# Nanobody variants against Csx16

The target was the CRISPR-associated protein Csx16 from Pseudomonadota.

Target sequence: MTQYFISRHPGAIIWARKQGFEAVQIAHLDCALIQPGDTVMGTLPVHLAAEVCRRGARYLHLQVNIPAELRGQELDAETLEQLGACLTAFEVRRIDD

Starting nanobody, numbered sequentially along the chain: QVQLQESGGGLVQAGSSLRLACAATGSDFTFNSMGWYRQAPGKQRGMVAIIGRLGTTYYADSVKGRFTISRDNAKNTVYLQMNSLKPEDTATYYCHAVHTEWGRTRVRPYHYWGQGTQVTVSS

This is the structural model for those sequences.
Amino acid sequence: MTQYFISRHPGAIIWARKQGFEAVQIAHLDCALIQPGDTVMGTLPVHLAAEVCRRGARYLHLQVNIPAELRGQELDAETLEQLGACLTAFEVRRIDD
Amino acid sequence: QVQLQESGGGLVQAGSSLRLACAATGSDFTFNSMGWYRQAPGKQRGMVAIIGRLGTTYYADSVKGRFTISRDNAKNTVYLQMNSLKPEDTATYYCHAVHTEWGRTRVRPYHYWGQGTQVTVSS
């Protein structure tokens, strides 16, 4: 049972470290690594989140309410914390499954 | 109630060593993360070192090779061995701990802070 944190954003990586998740940090998810009972954390595109769930892993979405003036910017870990970054569980399923 | 108590601060000369300790009381769980932050007058509080439950460590670049973080999960205690101290290390050092609740719908980190211990390094 392995925990993965998927991000290319330095602020999110640092944020996750501060939370003590002790996850394998990967910039790009290879779904072939995913086993039933694994946990995948990050901001996956919906089709990858669906594949994670299909493989029996738990998907935790890094949820942040980003104000419009900050969108498109690299946010540091302190800013993510101030904006209330949290991990929320989602079950994602592709409809023709 | 969770309380974090730091110890081991003091006044030392440059080149000396200090060992900080932080004991947690009032919890029946192992923290996901324990660590040390520091704040000098006029500066923002900054990360010094973090250690996870399984021993994974992260250090600020300014202390790598000089400071070593460790923890004793049975005692809910985190330590910071500070070697080759420099005047630039002068700060209030704060113990920090994170307990993470792995709920069905959300993962919630709860943060705890100590009151701080002063470390002063003179030339």

Every structure and outcome here came from computation, and no binding was measured.

## Beside the target's helix and the Glu22 loop

The first variant carried F31P in CDR1, where the nanobody's Phe31 had no consistent contact with the target. The change was expected to enhance affinity, and it became the best design so far. Pro31 made no consistent contact either, so the interface offered no direct explanation. Proline restricts the backbone and may have helped hold CDR1 in a useful shape.

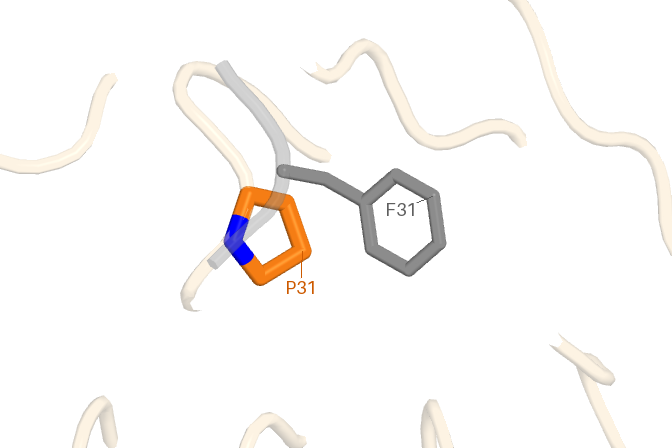
F31P, with no target residue near enough to draw; close-ups show the old side chain in gray, the new one in orange and target residues in blue. The close-ups each come from a single predicted structure, whose polar contacts are dashed; some don't hold up in repeat predictions, and the text doesn't count them.

Next came Y58W in CDR2, replacing a tyrosine that lay against the target's Arg17. Affinity was expected to stay about the same, and Tyr58 was kept. The tryptophan also rested on Arg17. Either aromatic ring can offer a flat face to an arginine, and the larger one apparently added nothing.

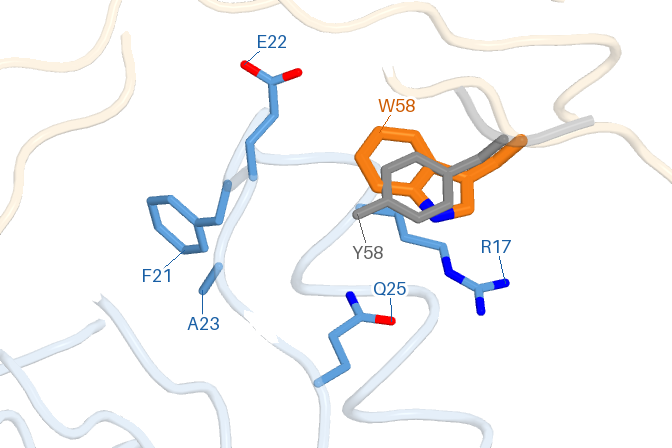
Y58W with target residues Arg17, Phe21, Glu22, Ala23 and Gln25.

T56K in CDR2 was then combined with H111D in CDR3. Thr56 had packed against the target's Glu22 and hydrogen-bonded to it, including through the backbone, while His111 had packed against and hydrogen-bonded to the target's Gln19. The pair was expected to reduce affinity sharply and was dropped. No reliable binding pose emerged, and this variant alone could not show which change was responsible.

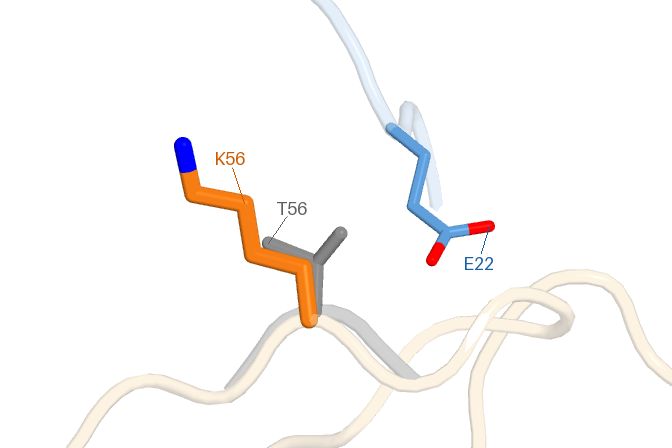
T56K near the target's Glu22, with the variant laid onto the earlier design's pose.

Another variant paired S33Y in CDR1 with T56H. Ser33 had only grazed the target's Gly20, and Thr56 had its contacts with Glu22. A large reduction in affinity was expected, so neither change was kept. The complex could not be modelled with confidence. Both changes put rings in place of small side chains, which made crowding plausible, though it could not be pinned on either position.

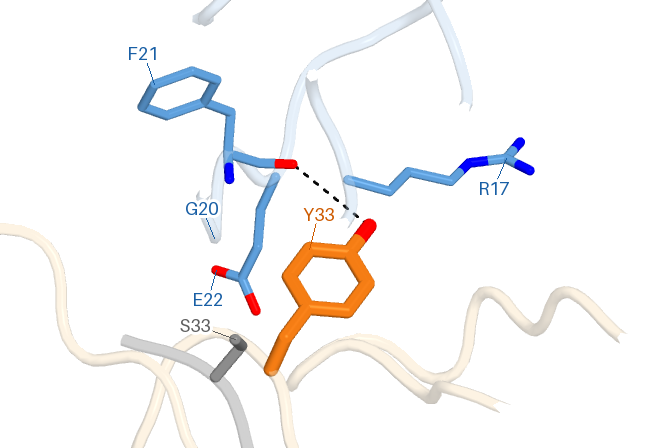
S33Y with target residues Arg17, Gly20, Phe21 and Glu22.

H111D was also tried alone, replacing the histidine that lay on the target's Gln19 and hydrogen-bonded to it. This too was expected to reduce affinity greatly, and His111 stayed. There was again no dependable pose, so H111D would have been enough to account for the earlier result with T56K. Aspartate is shorter than histidine and may have missed Gln19, while bringing negative charge near the target's Glu81.

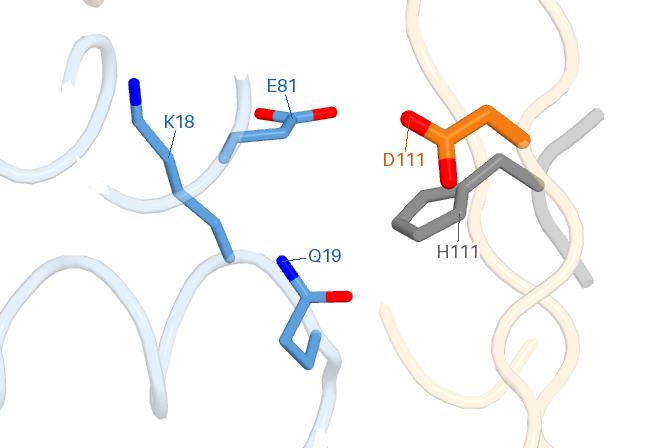
H111D with target residues Lys18, Gln19 and Glu81.

S33A removed the hydroxyl from the serine that brushed the target's Gly20. It was expected to enhance affinity and joined F31P in the best design so far. Ala33 itself only skimmed Arg17 and Gly20, but contacts appeared elsewhere: the nanobody's Asn32 on Gly20, and its framework residues Tyr37 and Met47 on Lys18 and Ile14, respectively. A small nonpolar side chain may have let this face settle more snugly against the target.

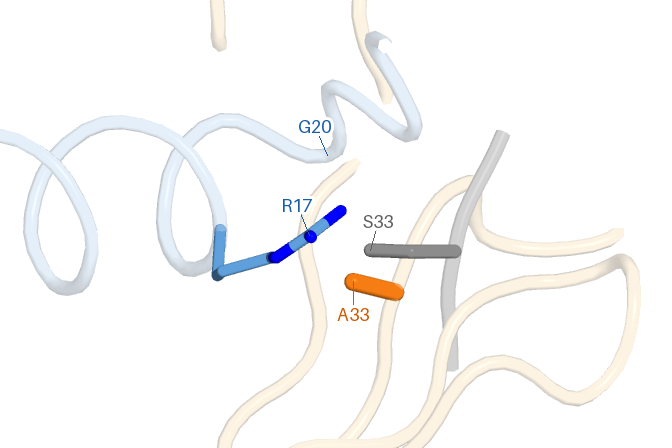
S33A with target residues Arg17 and Gly20.

## CDR3, the target's strands and the neighboring helix

In CDR3, R104P replaced an arginine whose backbone hydrogen-bonded to Arg58 on a target strand. No real change in affinity was expected, and the proline was not adopted. Pro104 kept the backbone bond, although the nanobody's Thr56 lost its packing and backbone bond with Glu22. Proline still has a carbonyl to accept a hydrogen bond, which probably explained why the arginine side chain was dispensable.

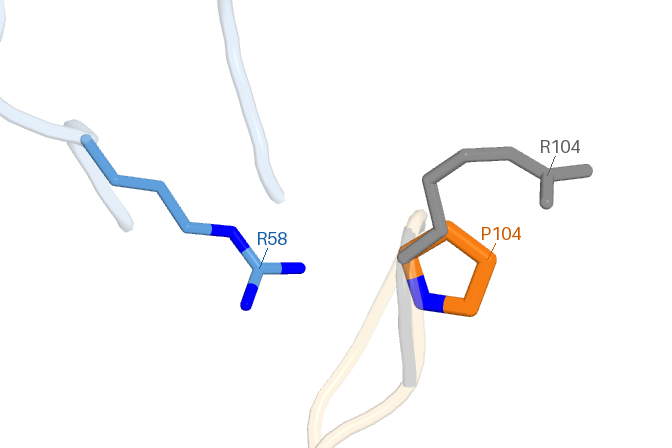
R104P beside the target's Arg58.

R106E reversed the charge of a CDR3 residue that was only lightly touching the target's Leu87 and Thr88. The expected effect was reduced affinity, so the best design so far kept Arg106. Glu106 made only glancing contacts with those residues and the target's Arg58, with no salt bridge. The nanobody's Met47 lost its contact with Ile14, and Thr56 lost its packing and backbone bond with Glu22. These distant losses suggested a shift in the pose that the glutamate did nothing to offset.

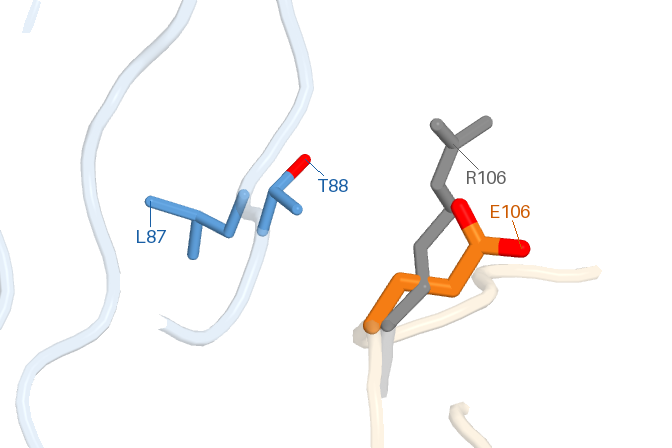
R106E with target residues Leu87 and Thr88.

I50Y in CDR2 and H96S in CDR3 were made together. Ile50 had rested on the target's Arg17 and His96 on Lys18, adjacent residues of one helix. The combination was expected to reduce affinity severely and was set aside. The prediction gave no trustworthy pose. Tyrosine may have crowded the helix, or serine may have left a gap beside it, but the two effects could not be separated.

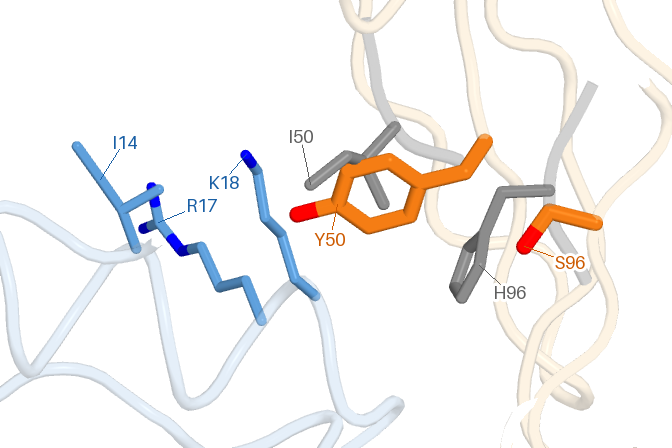
I50Y and H96S with target residues Ile14, Arg17 and Lys18.

The next variant combined two CDR3 changes, T100I and R106E. Thr100 had hydrogen-bonded to the backbone of the target's Gln19, and Arg106 had its light contacts with Leu87 and Thr88. Together they were expected to enhance affinity, and both entered the best design so far. Ile100 packed against the target's Phe21 and Glu106 against Cys86, while the nanobody's Tyr37, Met47 and Ile50 lost their contacts with Lys18, Ile14 and Arg17.

Because R106E alone had been unfavorable, the gain probably depended on T100I, which traded a hydrogen bond for nonpolar packing on an aromatic ring. T100I was never tried alone, however, so it remained unclear whether the glutamate helped in this setting or was simply carried along.

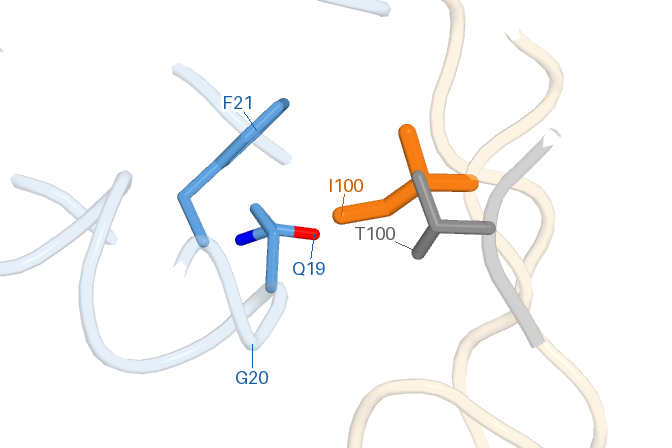
T100I with target residues Gln19, Gly20 and Phe21.

## Around Glu22, Arg58 and Gln19

T56R changed a CDR2 threonine that by now made only faint contact with the target's Glu22. It was expected to reduce affinity and was not kept. Arg56 merely brushed Glu22 and Ala23, forming no salt bridge despite the opposite charge nearby. The contacts did not explain the loss, though they showed that placing an arginine near a glutamate need not make them pair.

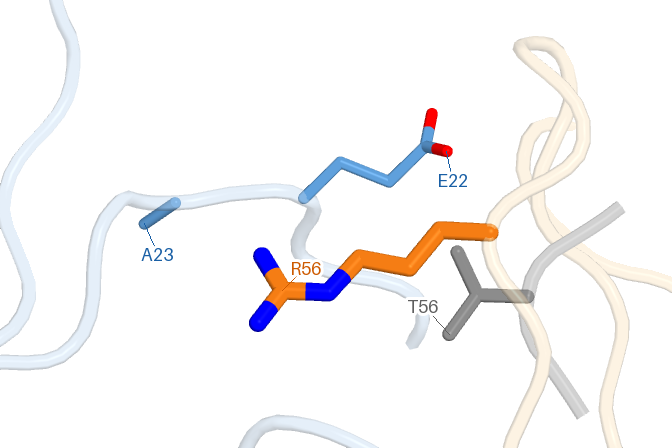
T56R with target residues Glu22 and Ala23.

R104P was tried again on the updated design, where the backbone of Arg104 still bonded to the target's Arg58. The expected affinity was essentially unchanged, and Arg104 remained. The bond survived with proline, although the nanobody's Val107 no longer packed on Leu60. Similar results on two backgrounds supported the idea that this position worked through its backbone.

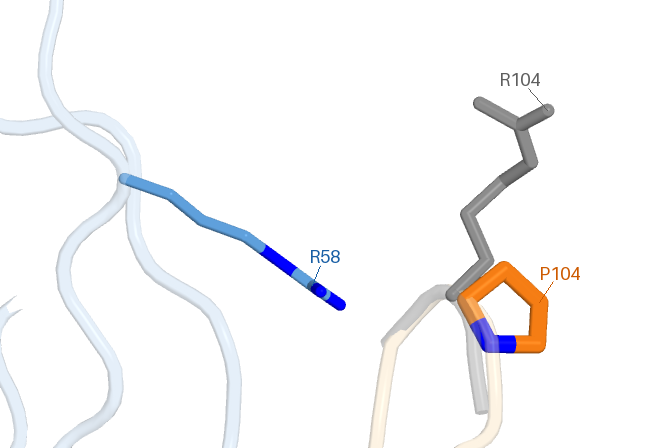
R104P on the updated design, beside the target's Arg58.

Y58D and P109I came as a pair. Tyr58 had lain against the target's Arg17, and Pro109 in CDR3 against Gln19. Reduced affinity was expected, and both changes were discarded. Asp58 found no lasting contact, even with the positively charged Arg17, while Ile109 reached Trp15, Gln19 and Phe21. In CDR2, Arg53 gained a salt bridge with the target's Glu22, but both it and Leu54 lost their backbone hydrogen bonds to that residue. Either the missing aromatic ring or the replaced proline could have been costly.

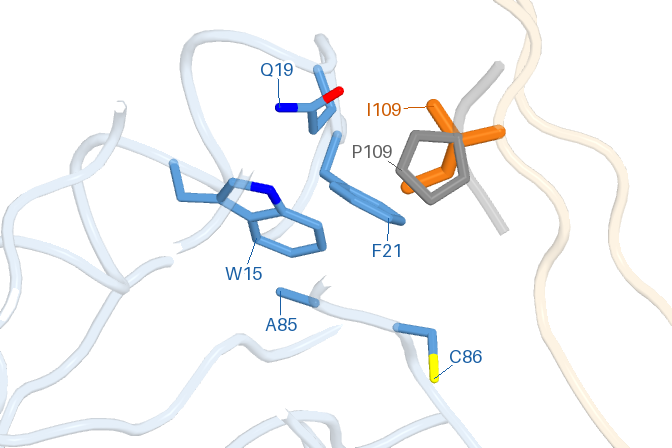
P109I with target residues Trp15, Gln19, Phe21, Ala85 and Cys86.

H111R replaced a histidine that now hydrogen-bonded to both Gln19 and Glu81 of the target and also packed against Glu81. The change was expected to reduce affinity drastically, so His111 was retained. No convincing pose was found. With both aspartate and arginine faring so poorly, charge alone seemed an unlikely explanation. Histidine's compact ring may have had the particular reach and hydrogen-bonding geometry this site needed.

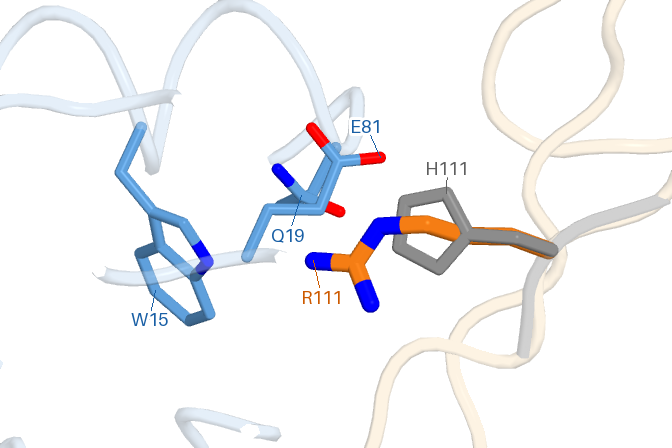
H111R with target residues Trp15, Gln19 and Glu81, the variant laid onto the earlier design's pose.

G55A added a methyl group in CDR2, where Gly55 had only marginal contact with the target's Glu22. Affinity was expected to hold roughly steady, and the glycine was left in place. Ala55 had the same marginal contact, suggesting room for a methyl group but nothing for it to grip.

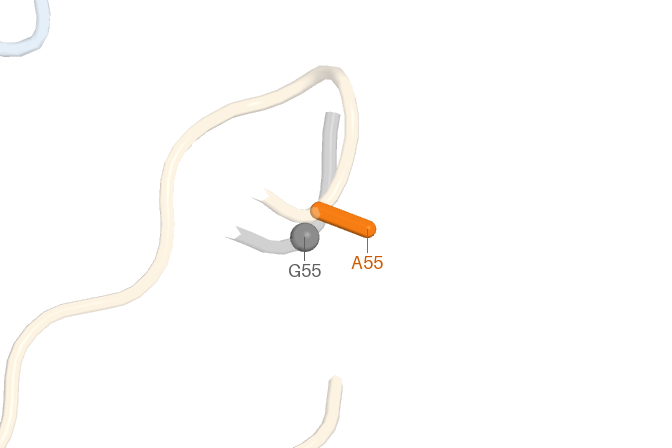
G55A, with no target residue near enough to draw.

P109R put a long, charged side chain in place of the proline resting on the target's Gln19. This was expected to reduce affinity and was not carried forward. Arg109 packed against Trp15 and Gln19, hydrogen-bonded to Gln19 and the backbone of Ala85, and formed a salt bridge with Glu81. However, the nanobody's His111 lost its hydrogen bond to Gln19, and Leu54 lost its backbone bond to Glu22. The new interactions seemed to come at the expense of established ones.

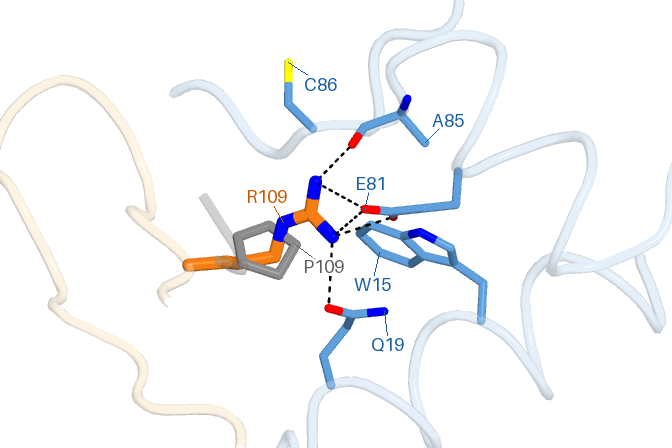
P109R with target residues Trp15, Gln19, Glu81, Ala85 and Cys86.

In CDR1, N32L replaced the asparagine that sat against the target's Gly20. The leucine was expected to reduce affinity, and Asn32 was kept. Leu32 had no stable target contact, and the nanobody's Trp102 lost its contact with Gln3. Glycine exposes mostly backbone, which may have suited a polar amide better than a branched hydrocarbon.

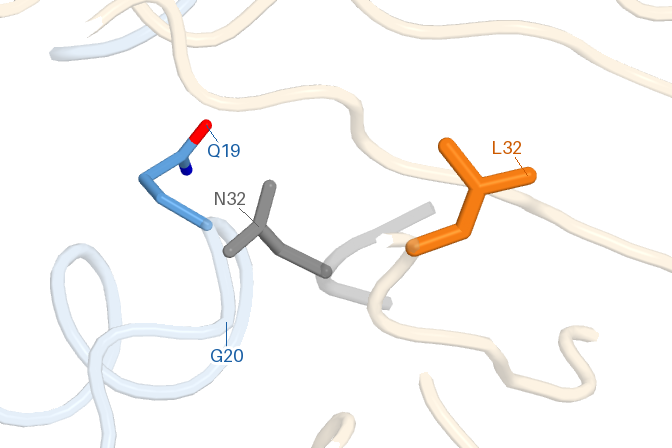
N32L with target residues Gln19 and Gly20.

P109F placed an aromatic ring where Pro109 met the target's Gln19. Affinity was expected to fall, so the proline stayed. Phe109 packed against Trp15, Gln19 and Phe21, the nanobody's Tyr58 gained contact with Ile14, and Arg53 formed a salt bridge with Glu22. Meanwhile, Val107 lost its packing on Phe21, and Arg53 and Leu54 lost their backbone bonds to Glu22.

Every variant with a larger residue at position 109 had reached Trp15 and lost the bond from Leu54 to Glu22. Extra bulk, or the loss of proline's rigidity, may have shifted the nanobody enough to disturb CDR2.

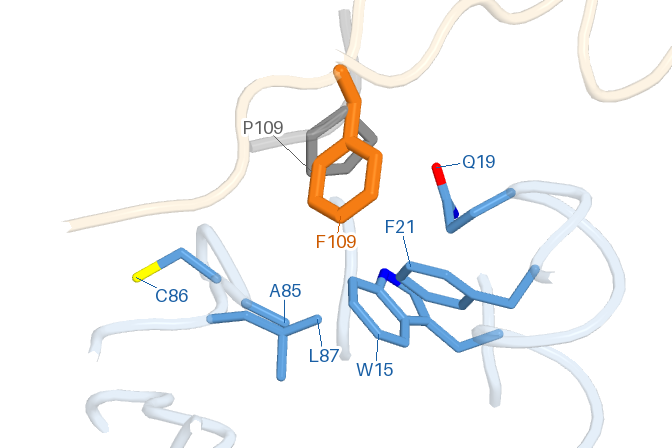
P109F with target residues Trp15, Gln19, Phe21, Ala85, Cys86 and Leu87.

## The whole interface

The best design overall carried F31P, S33A, T100I and R106E. It was expected to have greatly enhanced affinity relative to the starting nanobody, although its predicted interface was only moderately confident.

Final sequence: QVQLQESGGGLVQAGSSLRLACAATGSDFTPNAMGWYRQAPGKQRGMVAIIGRLGTTYYADSVKGRFTISRDNAKNTVYLQMNSLKPEDTATYYCHAVHIEWGRTEVRPYHYWGQGTQVTVSS

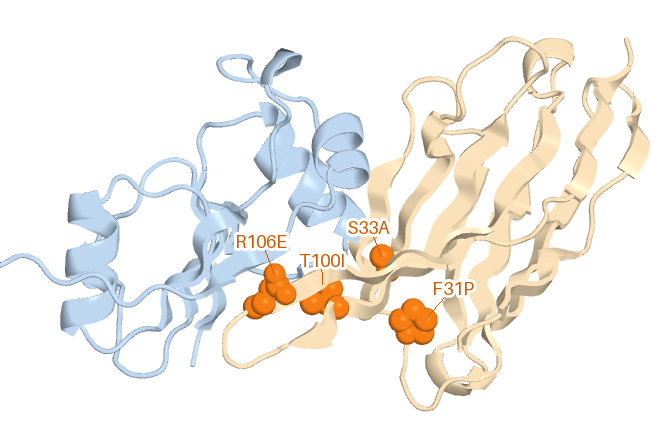
The final complex, with the target in pale blue, the nanobody in pale orange and the side chains that differ from the start as orange spheres.

The predictions favored an interface carried largely by CDR3. Nonpolar side chains at Ile100, Trp102 and Val107 covered the target's Phe21, with the latter two also reaching Leu60. Backbone hydrogen bonds joined Thr105 and Val107 to the target's Ala89 and Leu87, and Gly103 and Arg104 to its Arg58. Those positions were mostly left unvaried, so their roles rested chiefly on the modelled contacts, though position 104 tolerated proline.

Around the target's Arg17 to Glu22, the predictions favored histidine at nanobody position 111 to bridge Gln19 and Glu81, proline at 109, and an aromatic ring at 58 against Arg17. CDR1 did best with proline at 31, asparagine at 32 and a small alanine at 33. The backbone bonds from Arg53 and Leu54 to Glu22 appeared worth preserving.

They disfavored aspartate or arginine at 111, larger side chains at 109, leucine at 32, arginine at 56, and glutamate at 106 without Ile100. Added contacts, even salt bridges, did not raise predicted affinity when they came with the loss of existing hydrogen bonds to Gln19 or Glu22.